The target is bacterial leucyl/phenylalanyl-tRNA--protein transferase.

Target sequence: MPAAESATEEGLVAIGGALTVPRLREAYSRGLFPWSARPVTWWSPDPRAVFPLDGLRVSRRLAQKIRQQRYRVSVDEAFPAVIEACASQPRQGETTWITQPFQKAYAELHQAGAAHSLEIWGEDGSLVGGVYGVATGACFSGESMFHRRPDASKLALYHLVERLREKGFQLFDAQVLNPFTEQMGAVEISRSQFLALLRRAIAVDAGF

Starting nanobody, numbered sequentially along the chain rather than by an antibody scheme: EVQLVESGGGLVQAGGSLRLSCVASGIITRDSVLAWYRQPPGNERDWVATIWRDILEYADSVKGRFTVSRDNAKNTLYLQMNSLEPEDTATYYCWDLLKEIWGQGTLVTVSS

Here is the predicted structure of the unmutated complex.
């Protein structure tokens, strides 16, 4: 794997290779993540988005829903359903980047204990929101989230941050900034700052 | 708006050769990420080859038979296809990864 610092202006580091458990573990430990499967492309953007673990923005409306607890939270109960729901969300233009080869690769990473999901269940037992990502030492790389009810992805993100804090995680990688993550408190830092934080975080096994 | 236009498709007998071209209306540089995909009849679009800087990547099914190249002065991507097999029958598309732009496709038919 080339160094993350060798990325193009757009953040592209490498093309090729396979989406295997060992390669995915190596990539995340080096601050790389894949975006496509055919061909596989590997990225390290500058700037890089992160969530401050103590700075998640919780609106008054979201805080009320958290207090009401008209939902159930679980971890790793339905990883295939979570990643499939993320893949099937409406997208502008083309099909999802979370293709079948991606889902297979991340299911294997989940079976190996490195990829995890958090689920939001409605009172009727339906899956209404969730998030999945990859744990590398004390770094959690959030890959994608979905909602089927208002605010369910925000609930998933809130409870994910609470779990990361409880488990002693040090870095929450959001990869690239978008309007949703910015609204929830994600910020951009330089690639060099991110990689310095990552090196410290991967030296600690937090245990998702 | 940038456009990609493929040409060079046609009917060829198994064992034959064909060269596809893809002309871009915009500028191609060594940092452009350009690829060939193909869509066999009744199937999904599948990756064939990619060129970026000095990196050439090929799908296993075409390694040793197909060669991707480019001429940046002509804003053109090429696919040289040798030892063609009936399974290579497909509509071939060029793709600019960073601009997320597809061409319109050129049909290649390989008869046995």
């Amino acid at each position: 794997m080339p160094a993350a610092e060798s990325a193009t202006e757009e953040g592209l580091v490498a093309i090729g290779g396979a989406l295997t458990v060992p390669r995915l573990r190596e990539a995340y430990s080096r601050g790389l993540f894949p975006w496509s499967a055919r061909p596989v492309t590997w990225w390290s953007p500058d700037p890089r988005a992160v969530f401050p673990l103590d700075g998640l923005r919780v609106s008054r409306r979201l805080a009320q829903k958290i207090r009401q607890q008209r939902y159930r939270v679980s971890v790793d109960e339905a990883f295939p359903a979570v990643i499939e729901a993320c893949a099937s969300q409406p997208r502008q233009g083309e099909t999802t980047w979370i293709t079948q080869p991606f889902q297979k690769a991340y299911a294997e990473l989940h079976q190996a204990g490195a990829a995890h999901s958090l689920e939001i269940w409605g009172e009727d037992g339906s899956l209404v929101g969730g998030v999945y990502g990859v744990a590398t030492g004390a770094c959690f790389s959030g890959e994608s989230m979905f909602h089927r009810r208002p605010d369910a992805s925000k609930l998933a993100l809130y409870h994910l941050v609470e779990r990361l804090r409880e488990k002693g995680f040090q870095l929450f990688d959001a990869q690239v900034l978008n309007p949703f993550t910015e609204q929830m408190g994600a910020v951009e830092i330089s690639r060099s700052q991110f990689l310095a934080l990552l090196r410290r975080a991967i030296a600690v096994d937090a245990g998702f | 708006e940038v456009q990609l236009v493929e040409s060079g498709g046609g009917l060829v007998q198994a064992g034959g050769s064909l060269r596809l071209s893809c002309v871009a209306s915009g500028i191609i540089t060594r940092d452009s990420v350009l690829a060939w995909y193909r869509q066999p009849p009744g199937n999904e679009r599948d990756w064939v080859a990619t060129i970026w800087r000095d990196i050439l990547e090929y799908a296993d099914s075409v390694k040793g038979r197909f060669t991707v190249s480019r001429d940046n002065a002509k804003n053109t991507l090429y696919l040289q296809m040798n030892s063609l097999e009936p399974e290579d029958t497909a509509t071939y598309y060029c793709w600019d990864l960073l601009k997320e732009i597809w061409g319109q496709g050129t049909l290649v038919t390989v008869s046995s």

All structures and binding effects here come from computation, not from measurement.

Problem: What does R53→F, in the nanobody's CDR2 loop, do to the starting design?

Solution: It ranks far worse. R53 only grazes target T8, yet with phenylalanine in its place the nanobody can no longer be positioned reliably. So faint a contact does not explain the drop, and the starting design remains the running best.

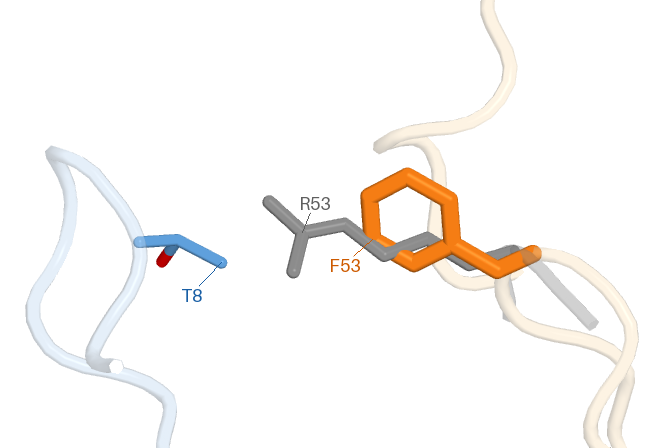
R53→F near target T8, with the old side chain in gray, the new one in orange and target residues in blue. In every panel, a dashed line is a polar contact in that particular model; the text goes by what most predictions agree on, which may be fewer bonds.

Problem: How does T50→M, also in CDR2, compare?

Solution: This replacement is expected to hurt. T50 rests against target I15 and P39, while the methionine design has no dependable binding position. A longer side chain may not fit where the compact threonine sits, so T50 stays.

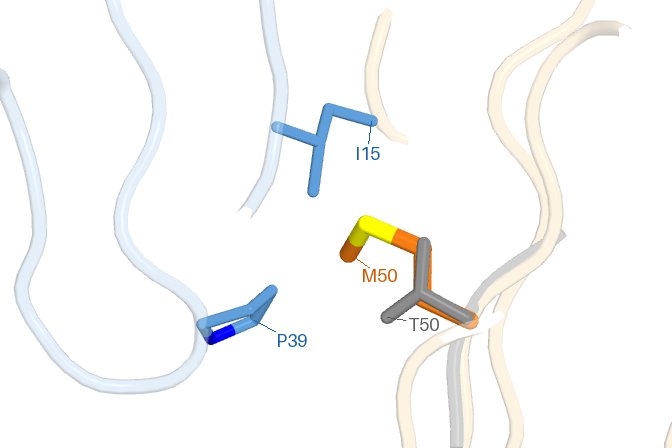
T50→M beside target I15 and P39.

Problem: What happens with W52→F, a smaller aromatic ring in CDR2?

Solution: The design ranks better and becomes the running best. W52 lies along target L12, V13, A14 and I15, a nonpolar stretch of strand. F52 keeps those contacts and also reaches target T8.

The smaller ring seems to let its neighbors settle differently. Binder D31 now meets target T8, binder I55 meets target I15, and binder R53 forms a hydrogen bond to the backbone of target S6. In exchange, binder V33 leaves target I15, and binder D46 loses its salt bridge to target R38.

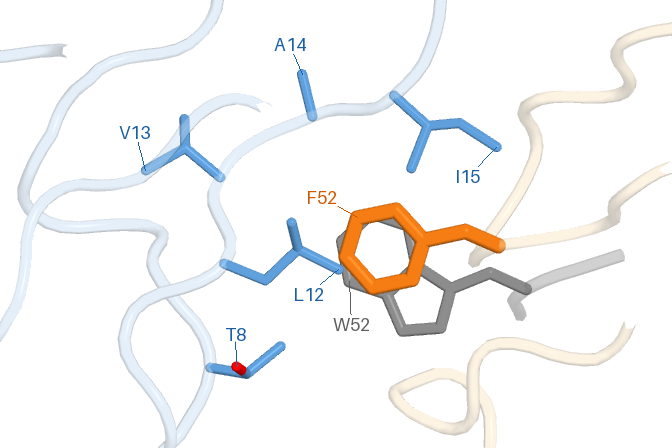
W52→F with target T8, L12, V13, A14 and I15.

Problem: What is the effect of V33→L in CDR1?

Solution: The ranking hardly moves. V33 touches target L12, and the longer leucine reaches target I15 as well, while binder L98 picks up target L12. The extra nonpolar contact brings no predicted gain, so the running best keeps valine.

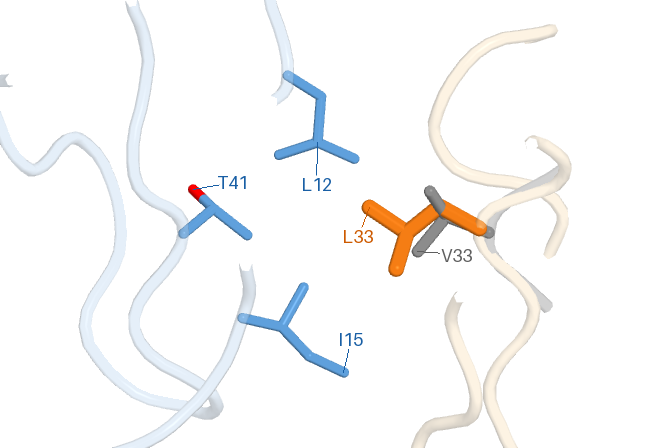
V33→L near target L12, I15 and T41.

Problem: How does T50→I/R53→Y/L98→H, spanning CDR2 and CDR3, fare?

Solution: It ranks far worse, with no trustworthy placement on the target. In the running best, T50 touches target I15 and P39, R53 bonds to the backbone of target S6, and L98 lies against target E10 and W43. Positions 50 and 53 have each suffered from a lone replacement already, but the blame here cannot be divided. None of these changes is kept.

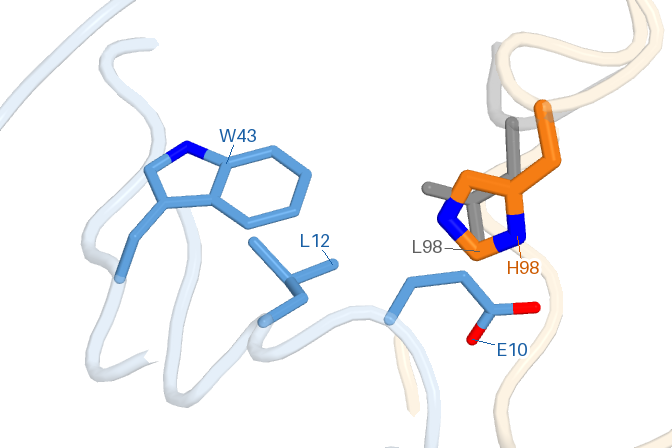
L98→H with target E10, L12 and W43, the variant overlaid on the earlier design's pose.

Problem: What comes of D31→E in CDR1 together with R53→Y/E57→Y in CDR2?

Solution: The combination is expected to hurt badly and is dropped. Beforehand, D31 contacts target T8, R53 holds the backbone of target S6, and E57 lies against target I15, G16 and P39. Afterward, the model finds no convincing arrangement. An aromatic ring at 53 is again a suspect, though the other replacements could contribute.

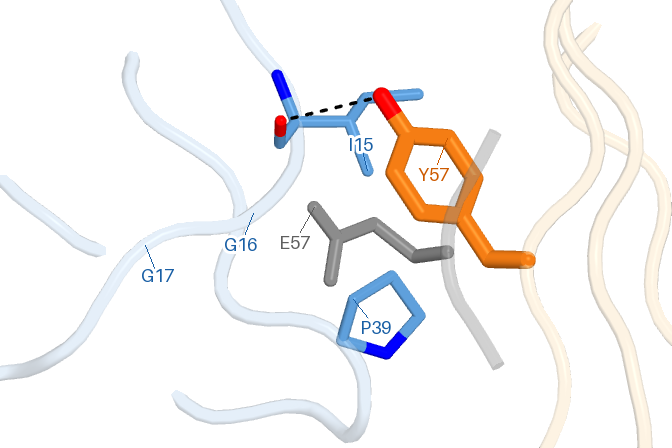
E57→Y near target I15, G16, G17 and P39.

Problem: Where does F52→L/R53→D in CDR2, with L98→M in CDR3, land?

Solution: Far worse than the running best, which stands. Leucine removes the flat ring that covers target T8 and L12 through I15, aspartate reverses the charge of the residue bonded to target S6, and methionine alters the side chain beside target E10 and W43. The resulting complex is too uncertain to show which matters most.

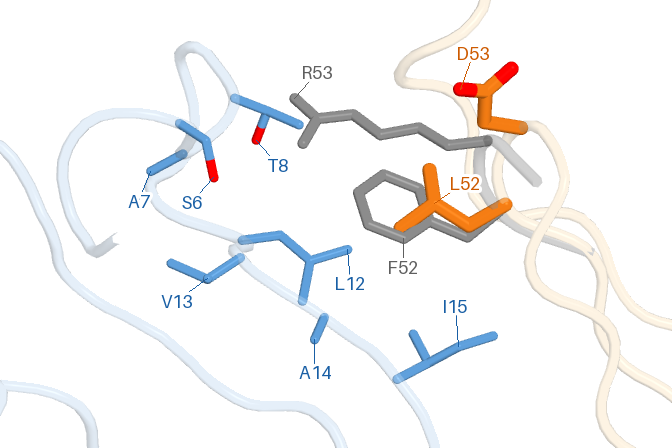
F52→L/R53→D with target S6 to T8 and L12 to I15, the variant superimposed on the earlier design's pose.

Problem: What does E57→L in CDR2 do alongside L97→E/L98→V in CDR3?

Solution: This design ranks worse, and the nanobody is modelled in a different position. E57 sits by target I15, G16 and P39, whereas L57 meets target Q170, L197, R200 and A201. L97 only brushes target T41, but E97 forms salt bridges with target R199 and R200. V98 makes no lasting contact, giving up the hold L98 has on target E10 and W43.

New salt bridges can look attractive, but these belong to another binding mode with a poorer prediction. The running best is unchanged.

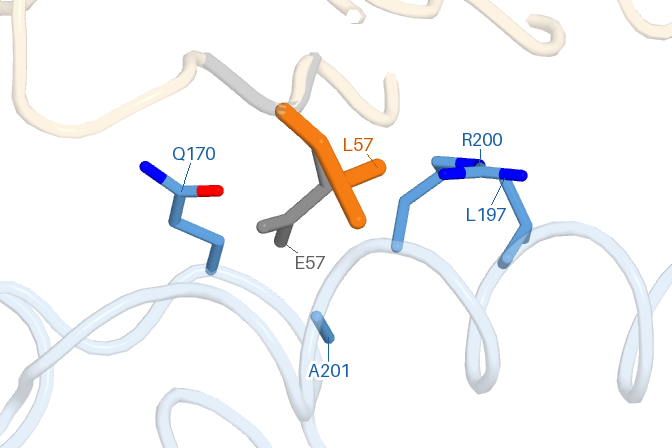
E57→L with target Q170, L197, R200 and A201, the old binder overlaid on the new pose.

Problem: How does CDR2 respond to T50→N/F52→Q/I55→W?

Solution: The predicted harm is large, and no reliable pose emerges. T50, F52 and I55 all touch target I15, with F52 and I55 also meeting target A14. Placing polar amides and a bulky tryptophan against this nonpolar strand plausibly spoils the fit, although no single replacement is isolated. The set is discarded.

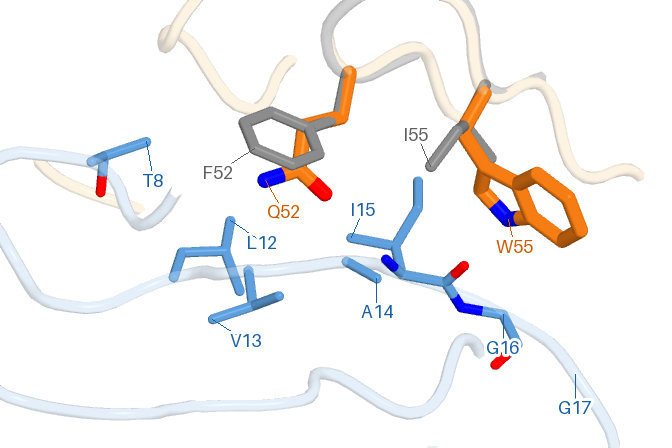
F52→Q/I55→W with target T8 and L12 to G17, the variant laid over the earlier design's pose.

Problem: What about I55→T alone, in CDR2?

Solution: It ranks far better and takes over as the running best. I55 touches target A14 and I15, while T55 retains only I15. Elsewhere, the salt bridge between framework D46 and target R38 returns. Threonine is branched like isoleucine but smaller and more polar, and it may let the nanobody sit in a way that restores this charge pair. The local contacts alone do not explain so large a gain.

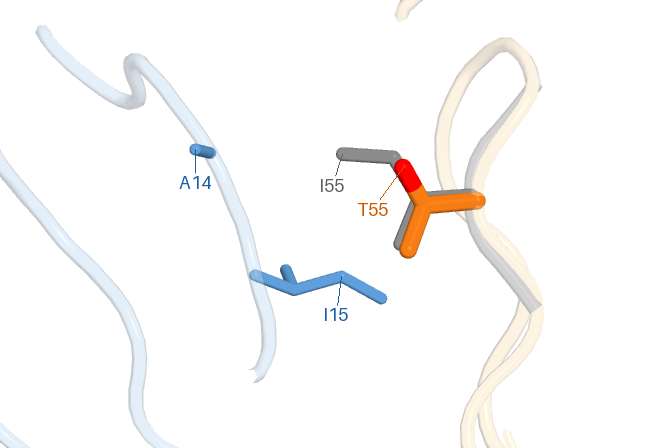
I55→T beside target A14 and I15.

Problem: What follows from L97→M/L98→F/E100→K, all in CDR3?

Solution: Together they are expected to help, and all are carried into the running best. M97 touches target W43, as L97 does in the previous design. F98 keeps the leucine's contacts with target E10 and W43 and adds target L12, which binder V33 lets go. Neither glutamate nor lysine at 100 engages the target consistently.

An aromatic ring seems a natural partner for tryptophan and leucine, but the gain belongs to the set, and the charge reversal could also play a part.

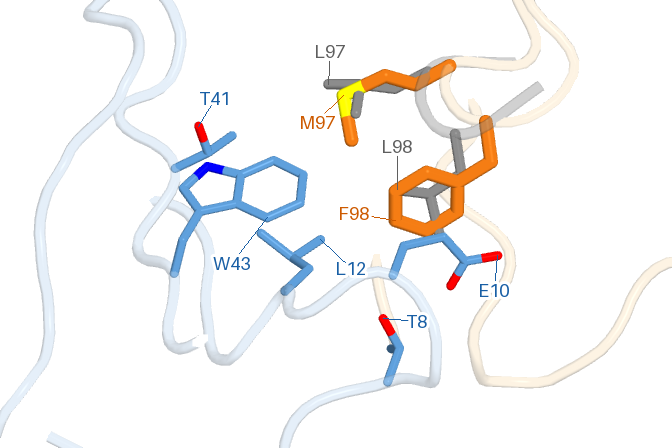
L97→M/L98→F with target T8, E10, L12, T41 and W43.

Problem: Does I51→M in CDR2 make a difference?

Solution: The design ranks about level with the running best. Either side chain only skims target I15, so this position probably has little direct role in the interface. Binder F52 regains a contact with target V13 to no evident benefit, and I51 stays.

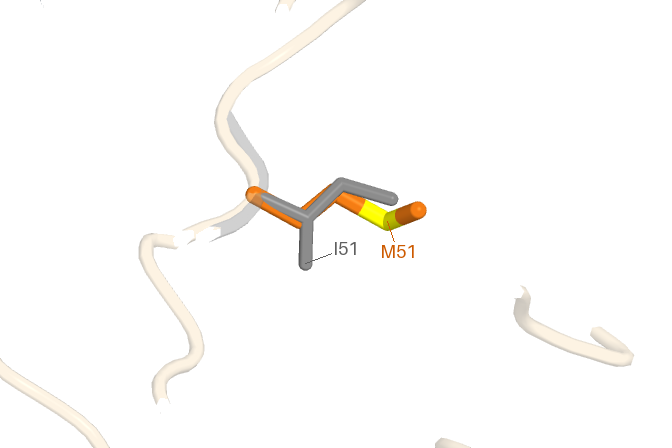
I51→M, with no target residue near enough to be drawn.

Problem: What does F98→M in CDR3 change?

Solution: Very little in the ranking, so F98 is retained. Methionine still meets target E10 and W43 but not L12. Binder V33 takes up target L12 and binder F52 adds target V13, while binder M97 loses target W43. The ring at 98 therefore looks dispensable, and a flexible nonpolar side chain serves about as well.

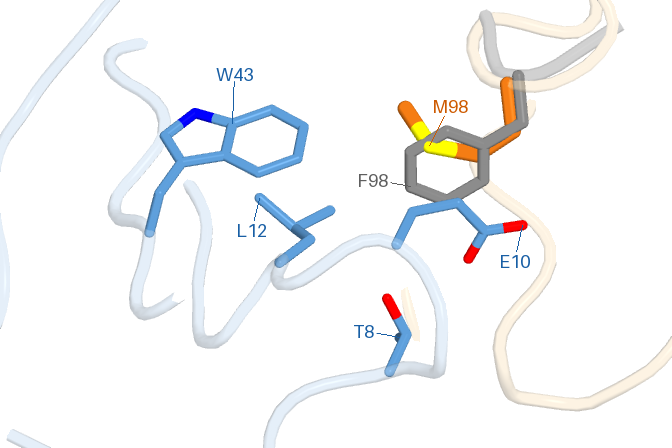
F98→M with target T8, E10, L12 and W43.

Problem: How does V33→F/F52→Y/F98→R, one replacement in each CDR, turn out?

Solution: It ranks far worse and is set aside. In the running best, F52 and F98 both rest on target L12, and V33 just grazes it. Added bulk, a hydroxyl group and a positive charge may be too much around one nonpolar residue. With the variant's placement uncertain, that remains an inference about the whole set.

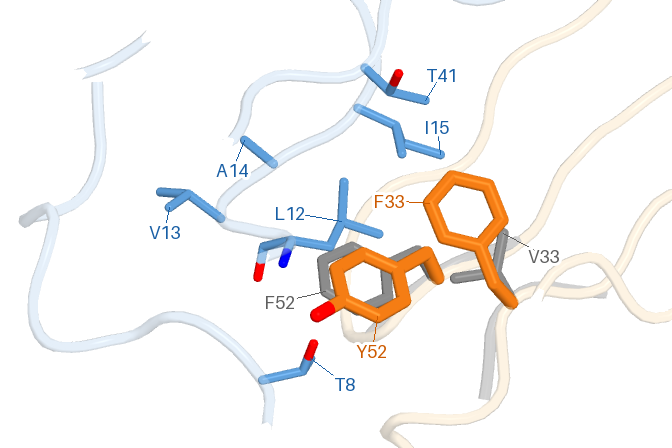
V33→F/F52→Y with target T8, L12 to I15 and T41, the variant overlaid on the earlier design's pose.

Problem: What does D31→E in CDR1 do on its own?

Solution: Its expected effect is neutral, and D31 remains. Both acids touch target T8, so the extra length appears to be tolerated. This suggests that the two tyrosines, singly or together, matter more in the earlier D31→E/R53→Y/E57→Y design.

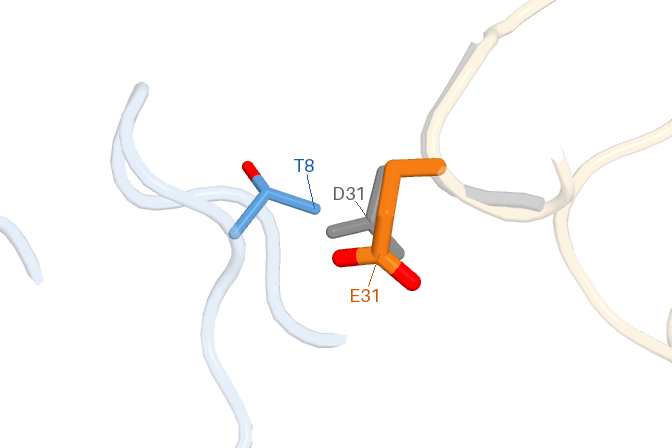
D31→E next to target T8.

Problem: How does R53→T in CDR2 rank?

Solution: Worse, so arginine stays. R53 donates a hydrogen bond to the backbone of target S6, whereas T53 has no persistent contact with the target. Threonine is polar but probably too short to span the gap. Since the larger phenylalanine also hurts, arginine's value may lie in combining reach with hydrogen bonding.

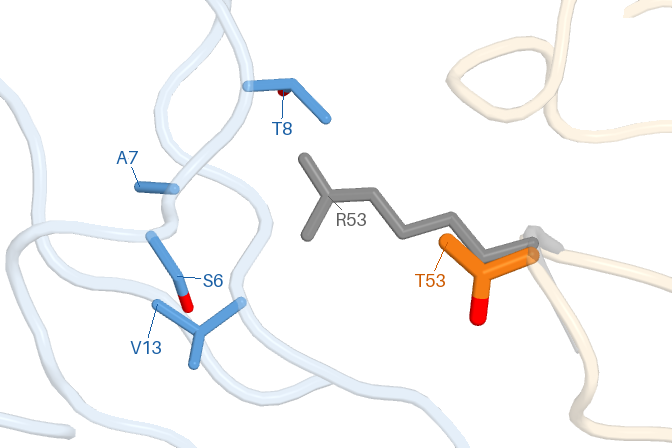
R53→T with target S6, A7, T8 and V13.

Problem: What is the result of V33→L in CDR1 with F52→L/R53→K in CDR2?

Solution: The design is expected to hurt greatly, and the model cannot settle on a pose. V33 scarcely meets target L12, and leucine there is neutral in an earlier design. Suspicion thus falls on losing the F52 ring over target T8, L12, A14 and I15, or the R53 bond to target S6. Lysine keeps the charge but lacks arginine's flat guanidinium group. The two effects cannot be separated, and the running best holds.

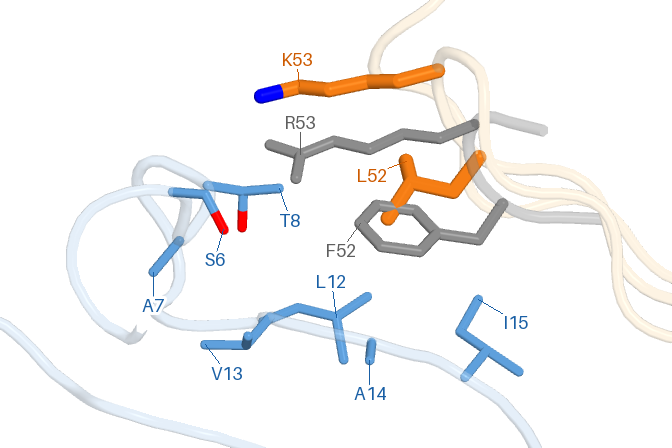
F52→L/R53→K with target S6 to T8 and L12 to I15.

The best design overall carries W52→F/I55→T/L97→M/L98→F/E100→K. It ranks far better than the start, and its interface is predicted with confidence.

Final sequence: EVQLVESGGGLVQAGGSLRLSCVASGIITRDSVLAWYRQPPGNERDWVATIFRDTLEYADSVKGRFTVSRDNAKNTLYLQMNSLEPEDTATYYCWDMFKKIWGQGTLVTVSS

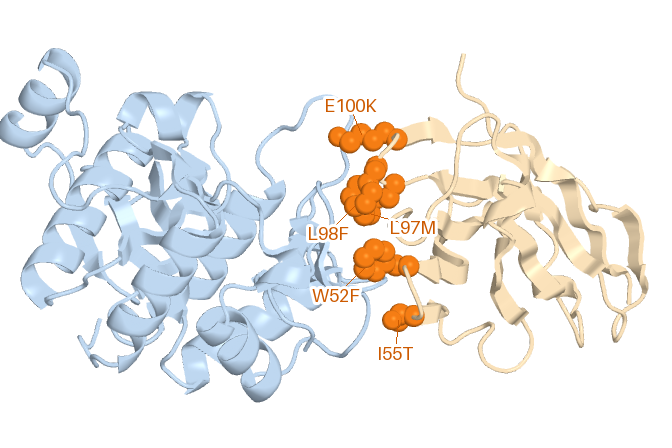
The whole final complex, with the target in pale blue, the binder in pale orange and the side chains that differ from the start as orange spheres.

The predictions favor a binder whose CDR2 fits closely along the target's strand from L12 to I15. That means phenylalanine at binder position 52, compact threonines at 50 and 55, and arginine at 53 to reach the backbone of target S6. Binder E57 extends the contact to target G16 and P39, and either acid at binder position 31 can meet target T8.

In CDR3, the favored side chains near target W43 are nonpolar: methionine at 97 and phenylalanine or methionine at 98, accompanied by K100, whose own contribution is unresolved. The framework takes part too, with binder W47 against target R38 and P39, and binder D46 forming a salt bridge to target R38.

The predictions argue against replacing binder R53 or enlarging T50, since every design that does so ranks worse. Leucine, glutamine and tyrosine at 52 also call for caution, though they appear only in combinations. Extra contacts are no goal in themselves, as the largest predicted gain here comes from a smaller side chain.